User: How does this nanobody sit on its target, a bacterial NUDIX hydrolase?

Target: MADYISYIRGMVGHDMVIMTAACAVIEDENGRILLQKRPDGKWGLPGGIAELGEALHETAERETLEETGLRVRADKLIGIYSRYSAVCANGDKIQPMVALFSAEVMGGELYADGGETLELRYFGRDEIPEIYCLQHRDMITDYFTGNTGFYR

Starting nanobody: QVQLVESGGGLAQAGGSLRLSCAASGRSISIYTMAWFRQPPGKEREFVAAGARGGGKTYYADSVKGRFTISRDNAKNTVYLQMNSLKPEDTAVYYCAAGYSPKNDGIVYFDYWGQGTQVTVSS

The two are predicted to dock like this:
């Protein structure tokens, strides 16, 4: 399937749309989580928008492989993060609804592509760098409580 | 952090032209999607134009397409909005905004905004 955002825009034009997405939290052996550094110097969780036909845990697994080089298996649903808005580069508004999963590493090696991802690094709860958006900040904060079942 | 300051607003006649400038400081605009938004009197702020980072694609709201042109000069760290064939409906406060987006039409969080410049178009 071609890029889903382009597909839906062909049908609805510039109206605000809901976009379903998933992100993964991956811990190292010390309880630190993997974050990605963007060219603007801000960090975020691996993840992205679901494709047609995907379950959300599959979205998290696929995007993590693409963005980090790690093959992961989603383990637990941490929460759903749904009342957030964002803008595409062309000015169109979207509402990204994100499922956050913890995930276990099954293989692969960390690889930062040097373009969209400058660095991949594990951070402990007291070391979390500047996060690029509120949605990811809320997800990270909730994850470190040790609880699941968040809805935001 | 980047700071943005708009200039070039003012009063214009219908059919006329204005050129807005947005001077950025603190960081290079080369990594940002740069955009213009406007807020007409009594209405919500609306998208006008954007230029993707790295000299990529430009985007325009339908209401300004063919009349307005966004451009940037990375050496001067400045973004422009050339506004031709102005209409009274173009009256608004115009805001420059900046945010990083991944390539290929990614999501942009416009973290940085100017204070705005007034454009008034009379008949």

Advisor: All structures here, and the effect of every edit, are inferred from computer predictions rather than measured. Numbering runs sequentially along each chain, not by an antibody scheme.

CDR3 supplies most of the interface. Its Gly106 and Val108 form backbone hydrogen bonds with target Ala89 and Val87, while its Ile107, Tyr109 and Phe110 cover nearby, largely nonpolar surface. Binder Tyr100 and Arg53 engage a charged patch around target Glu116.

User: What does the first trial, Ser28Thr/Ala52Glu/Lys103Pro, do?

Advisor: Predicted affinity is higher, so this becomes the incumbent, the design that further edits build on. Binder Glu52 gains contact with target Ala89, Pro103 meets target Glu116 as the lysine did, and position 28 stays off the interface. Proline may stiffen CDR3, but no edit can be credited alone.

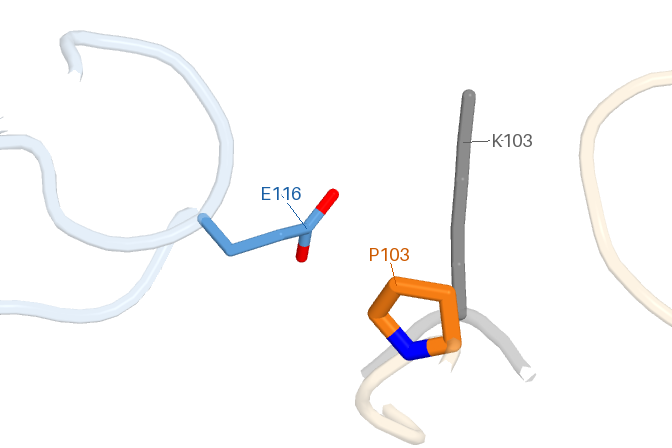
Lys103Pro beside target Glu116, with the old side chain gray, the new one orange and the target blue. Each close-up shows one of several predicted models, with close polar atoms joined by dashes; the discussion ignores those that don't recur across predictions.

User: What about Arg27His/Gly106Lys?

Advisor: This is expected to be a weaker binder, and the incumbent stays. Binder His27 loses arginine's hydrogen bond to the backbone of target Asp40. Lys106 bonds backbone to backbone with target Ala89, which the incumbent's glycine only grazes. The lost bond or lysine's bulk could be responsible.

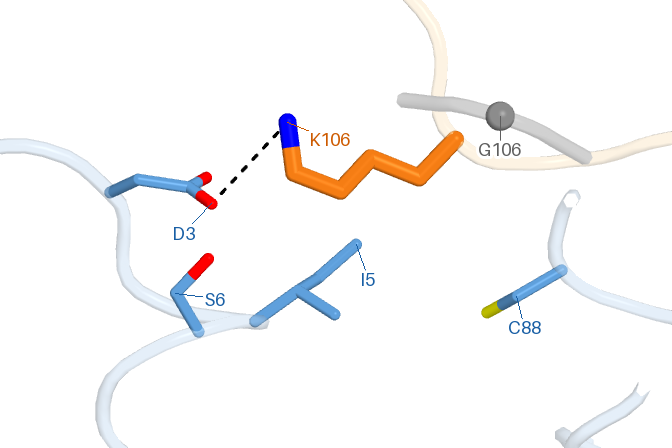
Gly106Lys with target Asp3, Ile5, Ser6 and Cys88.

User: And Tyr109His?

Advisor: It is predicted to diminish binding and is dropped. Histidine keeps tyrosine's contacts with target Tyr132 and Cys133 but loses target Ala86, suggesting that the smaller, more polar ring fills this site less well.

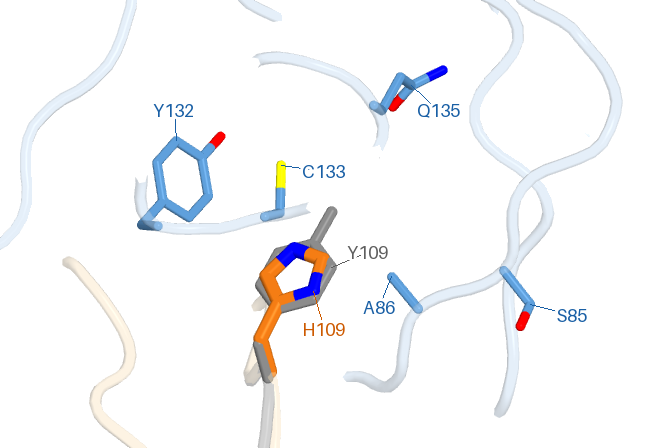
Tyr109His among target Ala86, Tyr132 and Cys133.

User: How does Asn104Ser/Gly106Phe/Ile107Gln fare?

Advisor: Predicted affinity is far lower, so the incumbent holds. The variant cannot be placed reliably, leaving its contacts unknown. Binder Asn104 has no stable contact to lose, but Ile107 rests against target Ala86 and Ile94. Polar glutamine may suit that patch poorly, or phenylalanine may crowd the neighboring strand.

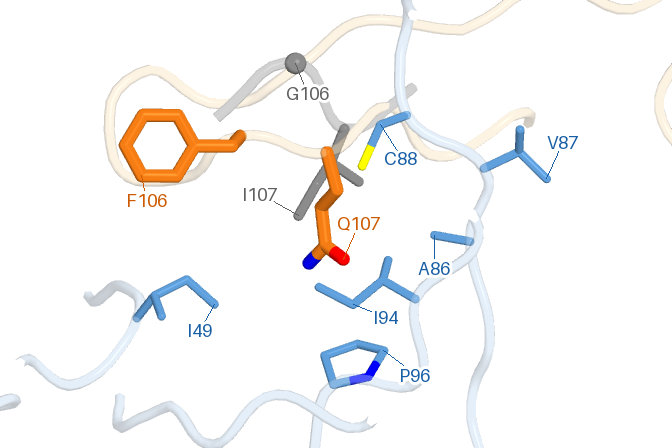
Ile107Gln and Gly106Phe near target Ala86, Cys88 and Ile94.

User: What happens with Tyr32Lys/Val108Leu?

Advisor: By the model, it is much less likely to bind, and it is discarded. In the incumbent, Tyr32 skims target Asp40, while Val108 bonds to target Val87 and touches target Ala89. No dependable arrangement emerges for the variant, and either edit could be the cause.

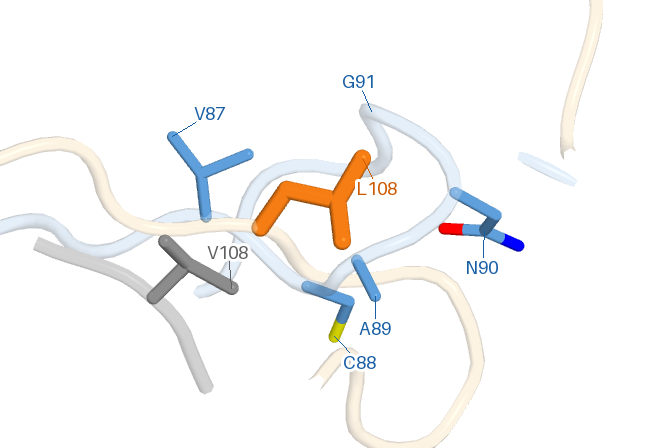
Val108Leu, overlaid on the earlier pose, beside target Val87, Cys88 and Ala89.

User: And Tyr32Arg alone?

Advisor: A much weaker binder is expected, so tyrosine stays. Its faint contact with target Asp40 doesn't explain this, and arginine's placement is uncertain. Since lysine also fares badly, albeit with another edit, an aromatic ring here may support the binder's loops.

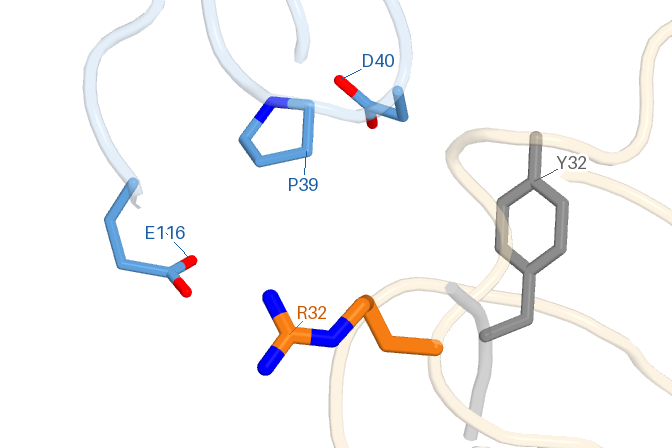
Tyr32Arg, overlaid on the earlier pose, near target Pro39, Asp40 and Glu116.

User: What does Ile107Val/Tyr109Arg give?

Advisor: Predicted affinity falls sharply, and neither edit is kept. The incumbent's two residues together cover target Ala86, Ile94, Tyr132 and Cys133, whereas the variant has no trustworthy fit. Shortening one side chain and charging the other plausibly spoils that nonpolar cover.

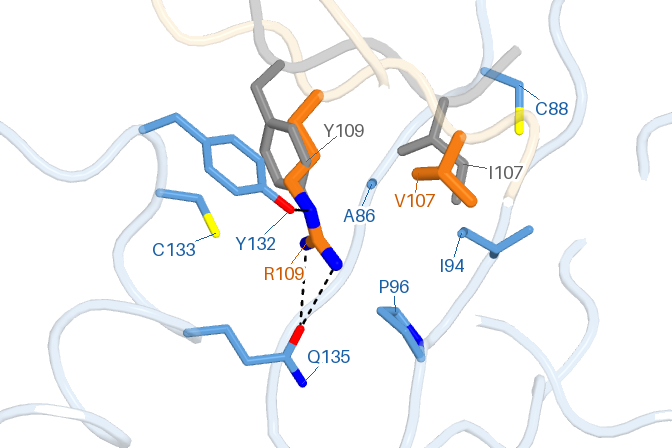
Tyr109Arg and Ile107Val with target Ala86, Ile94, Tyr132 and Cys133.

User: How about Tyr100Lys?

Advisor: The edit is predicted to diminish binding greatly and is rejected. Tyrosine lies against target Arg38, Pro39 and Asp40 and hydrogen-bonds to target Glu116. With lysine the complex is unresolved. Despite the nearby acids, positive charge apparently cannot replace a ring and hydroxyl.

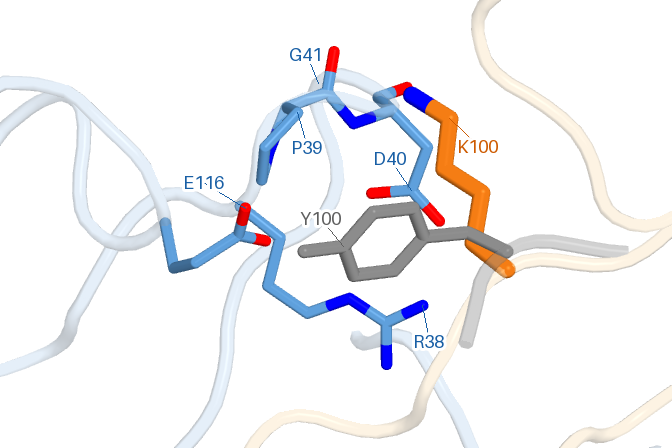
Tyr100Lys, overlaid on the earlier pose, with target Arg38, Pro39, Asp40 and Glu116.

User: And Tyr100Gly/Tyr112His?

Advisor: The model makes this far less likely to bind, leaving the incumbent in place. Its position on the target is unclear. Glycine removes the side chain just discussed, which may be explanation enough, though binder Tyr112's hydrogen bond to target Lys42 is also at stake.

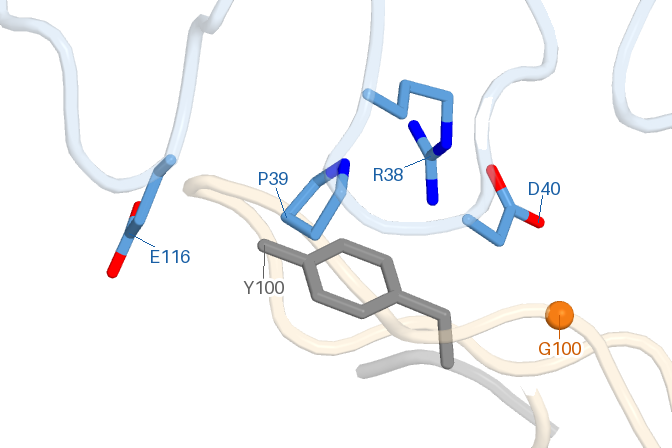
Tyr100Gly with target Arg38, Pro39, Asp40 and Glu116.

User: What comes of Ala50Gly/Asp105Asn?

Advisor: The pair is predicted to boost binding greatly and gives the new incumbent. Binder Asp105 merely brushes target Ile5, but Asn105 settles against target Asn90, hydrogen-bonding to its side chain and to the backbones of target Ala89 and Asn90. An amide can donate hydrogen bonds where a carboxylate cannot, which probably helps.

Binder Val108 also shifts its side-chain contact from target Ala89 to Val87 and Cys88, and binder Thr33 reaches target Ala89. Position 50 only grazes that alanine before and after, though glycine could contribute indirectly.

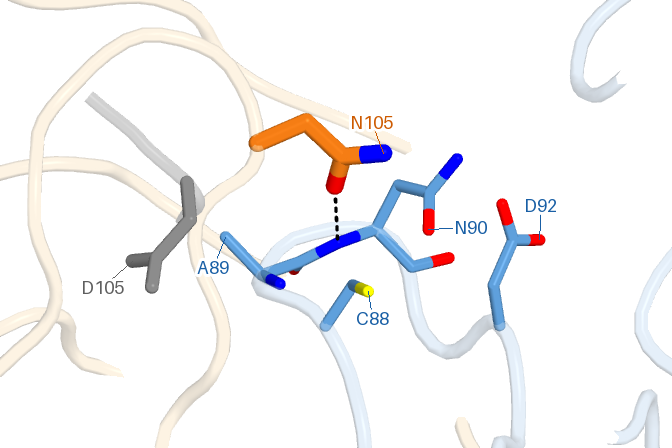
Asp105Asn, with the old binder overlaid on the new pose, near target Ala89 and Asn90.

User: What about Pro103Lys/Asn105Gly?

Advisor: Predicted affinity is much lower, so both edits are dropped. Glycine forfeits asparagine's hydrogen bonds, lysine scarcely retains proline's contact with target Glu116, and binder Val108 slips back toward target Ala89. This supports a role for Asn105 without isolating it.

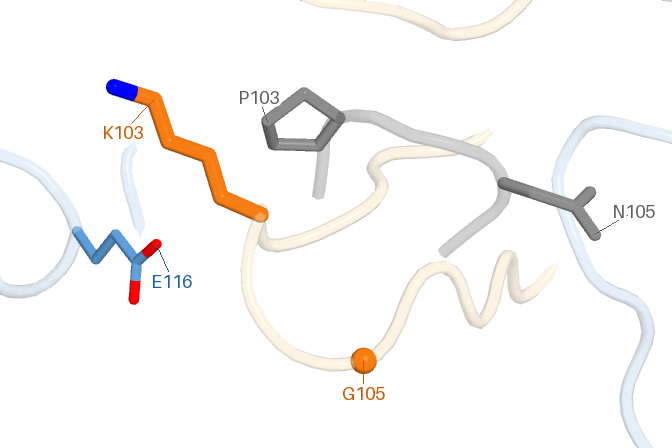
Asn105Gly and Pro103Lys, with the old binder overlaid on the new pose, and target Glu116.

User: How does Tyr32Phe/Tyr59Ser/Pro102Thr do?

Advisor: It is expected to be a far weaker binder, and the incumbent remains. Binder Ser59 keeps target Asn90 but loses target Ala89, Thr102 loses a faint touch on target Glu116, and Phe32 still skims target Asp40. The unedited binder Asn105 loses its bonds to the target backbone, so its placement may depend on surrounding residues.

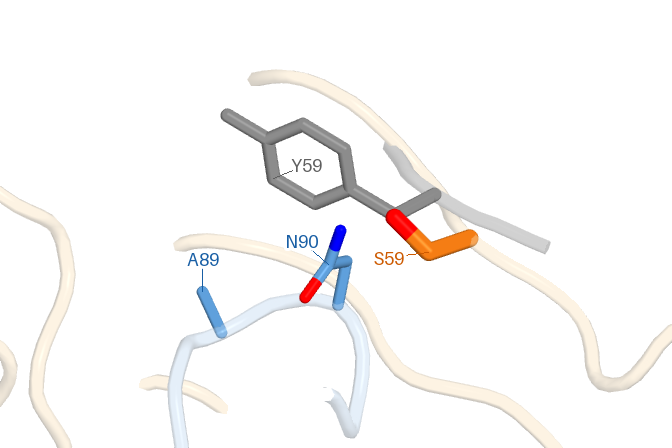
Tyr59Ser beside target Ala89 and Asn90.

User: And Ile107Leu?

Advisor: By the model, binding is less likely, so isoleucine stays. Leucine touches target Ala86 as well as Ile94, and binder Tyr112 regains a bond to target Lys42, but binder Val108 loses its snug fit against target Val87. Isoleucine's branching near the backbone may better maintain the strand's shape.

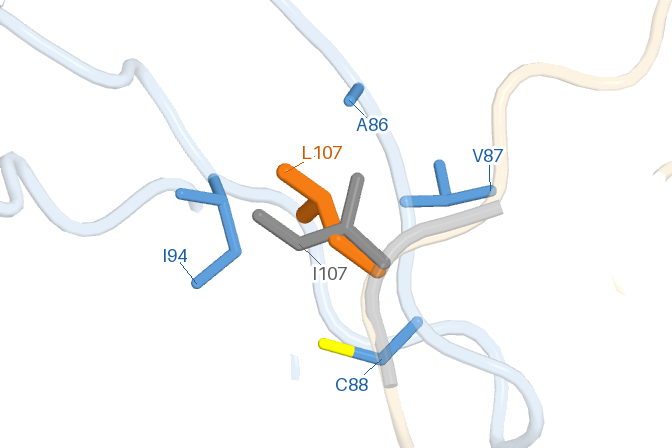
Ile107Leu among target Ala86, Val87, Cys88 and Ile94.

User: What does Phe110Tyr do?

Advisor: A stronger binder is expected, and it becomes the incumbent. Both rings rest on target Val87, while binder Thr33 loses contact with target Ala89. The hydroxyl makes no new bond to the target, so the contacts leave the gain unexplained.

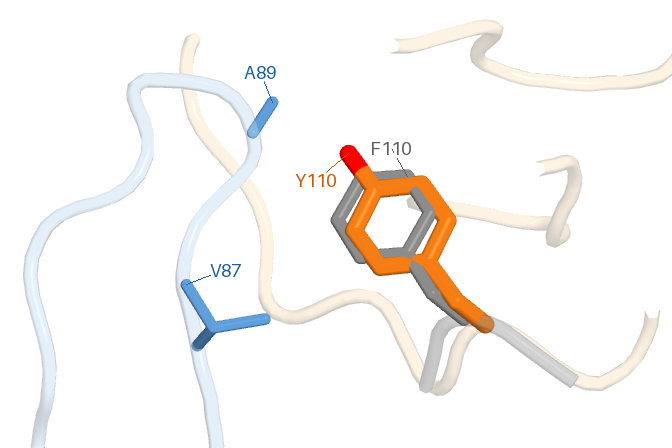
Phe110Tyr beside target Val87 and Ala89.

User: What about Asn105Asp/Tyr109Glu?

Advisor: Predicted affinity drops steeply, and the pair is not carried forward. Aspartate loses the bonds to target Ala89 and Asn90. Glutamate still meets target Tyr132 and Cys133 but, like histidine earlier, misses target Ala86. Either acid may be a poor match for these uncharged partners.

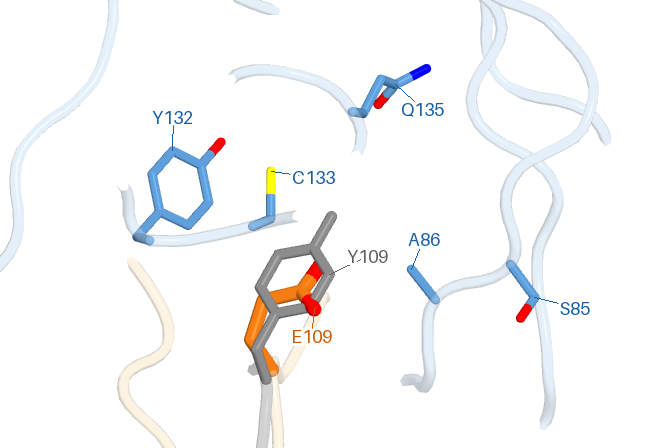
Tyr109Glu among target Ala86, Tyr132 and Cys133.

User: And Tyr110Arg?

Advisor: It is predicted to diminish binding severely, so tyrosine is retained. The variant finds no convincing placement. Since phenylalanine and tyrosine both lie against target Val87, that surface probably prefers a ring to a flexible, charged chain.

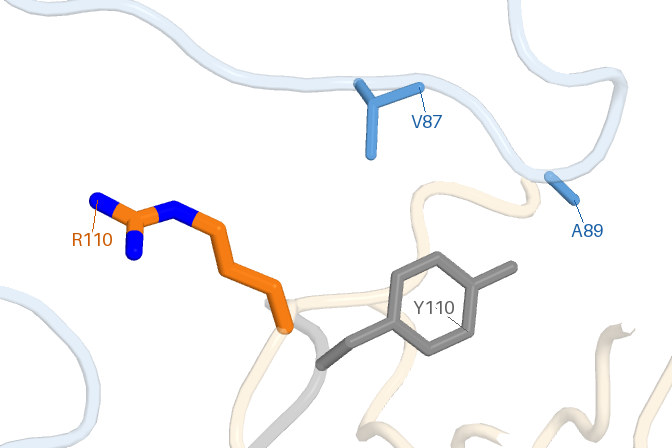
Tyr110Arg, overlaid on the earlier pose, beside target Val87 and Ala89.

User: Which design is best overall?

Advisor: The one carrying Ser28Thr/Ala50Gly/Ala52Glu/Lys103Pro/Asp105Asn/Phe110Tyr. Its predicted affinity is far above the starting design's, and its interface is modelled with confidence.

Final sequence: QVQLVESGGGLAQAGGSLRLSCAASGRTISIYTMAWFRQPPGKEREFVAGGERGGGKTYYADSVKGRFTISRDNAKNTVYLQMNSLKPEDTAVYYCAAGYSPPNNGIVYYDYWGQGTQVTVSS

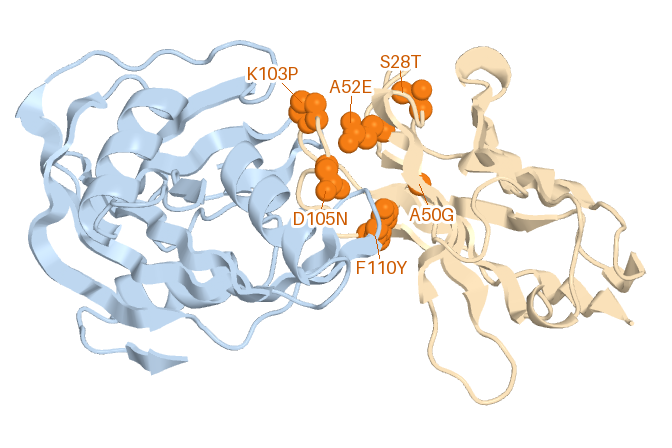
The final complex, with the target pale blue, the binder pale orange and side chains that differ from the start as orange spheres.

User: What does this target want from a binder?

Advisor: The predictions favor a CDR3 that pairs its backbone with target Val87 and Ala89, using a small Gly106 and branched, nonpolar Ile107 and Val108. They favor a neutral amide at binder position 105, with Tyr59 alongside, facing target Ala89 and Asn90, though that evidence comes from combined edits.

They also favor three binder tyrosines: Tyr100 between target Arg38 to Asp40 and Glu116, Tyr109 across target Ala86, Tyr132 and Cys133, and Tyr110 on target Val87. They disfavor charged replacements for the binder's rings at 32, 100, 109 and 110, and even the modest switch to leucine at 107.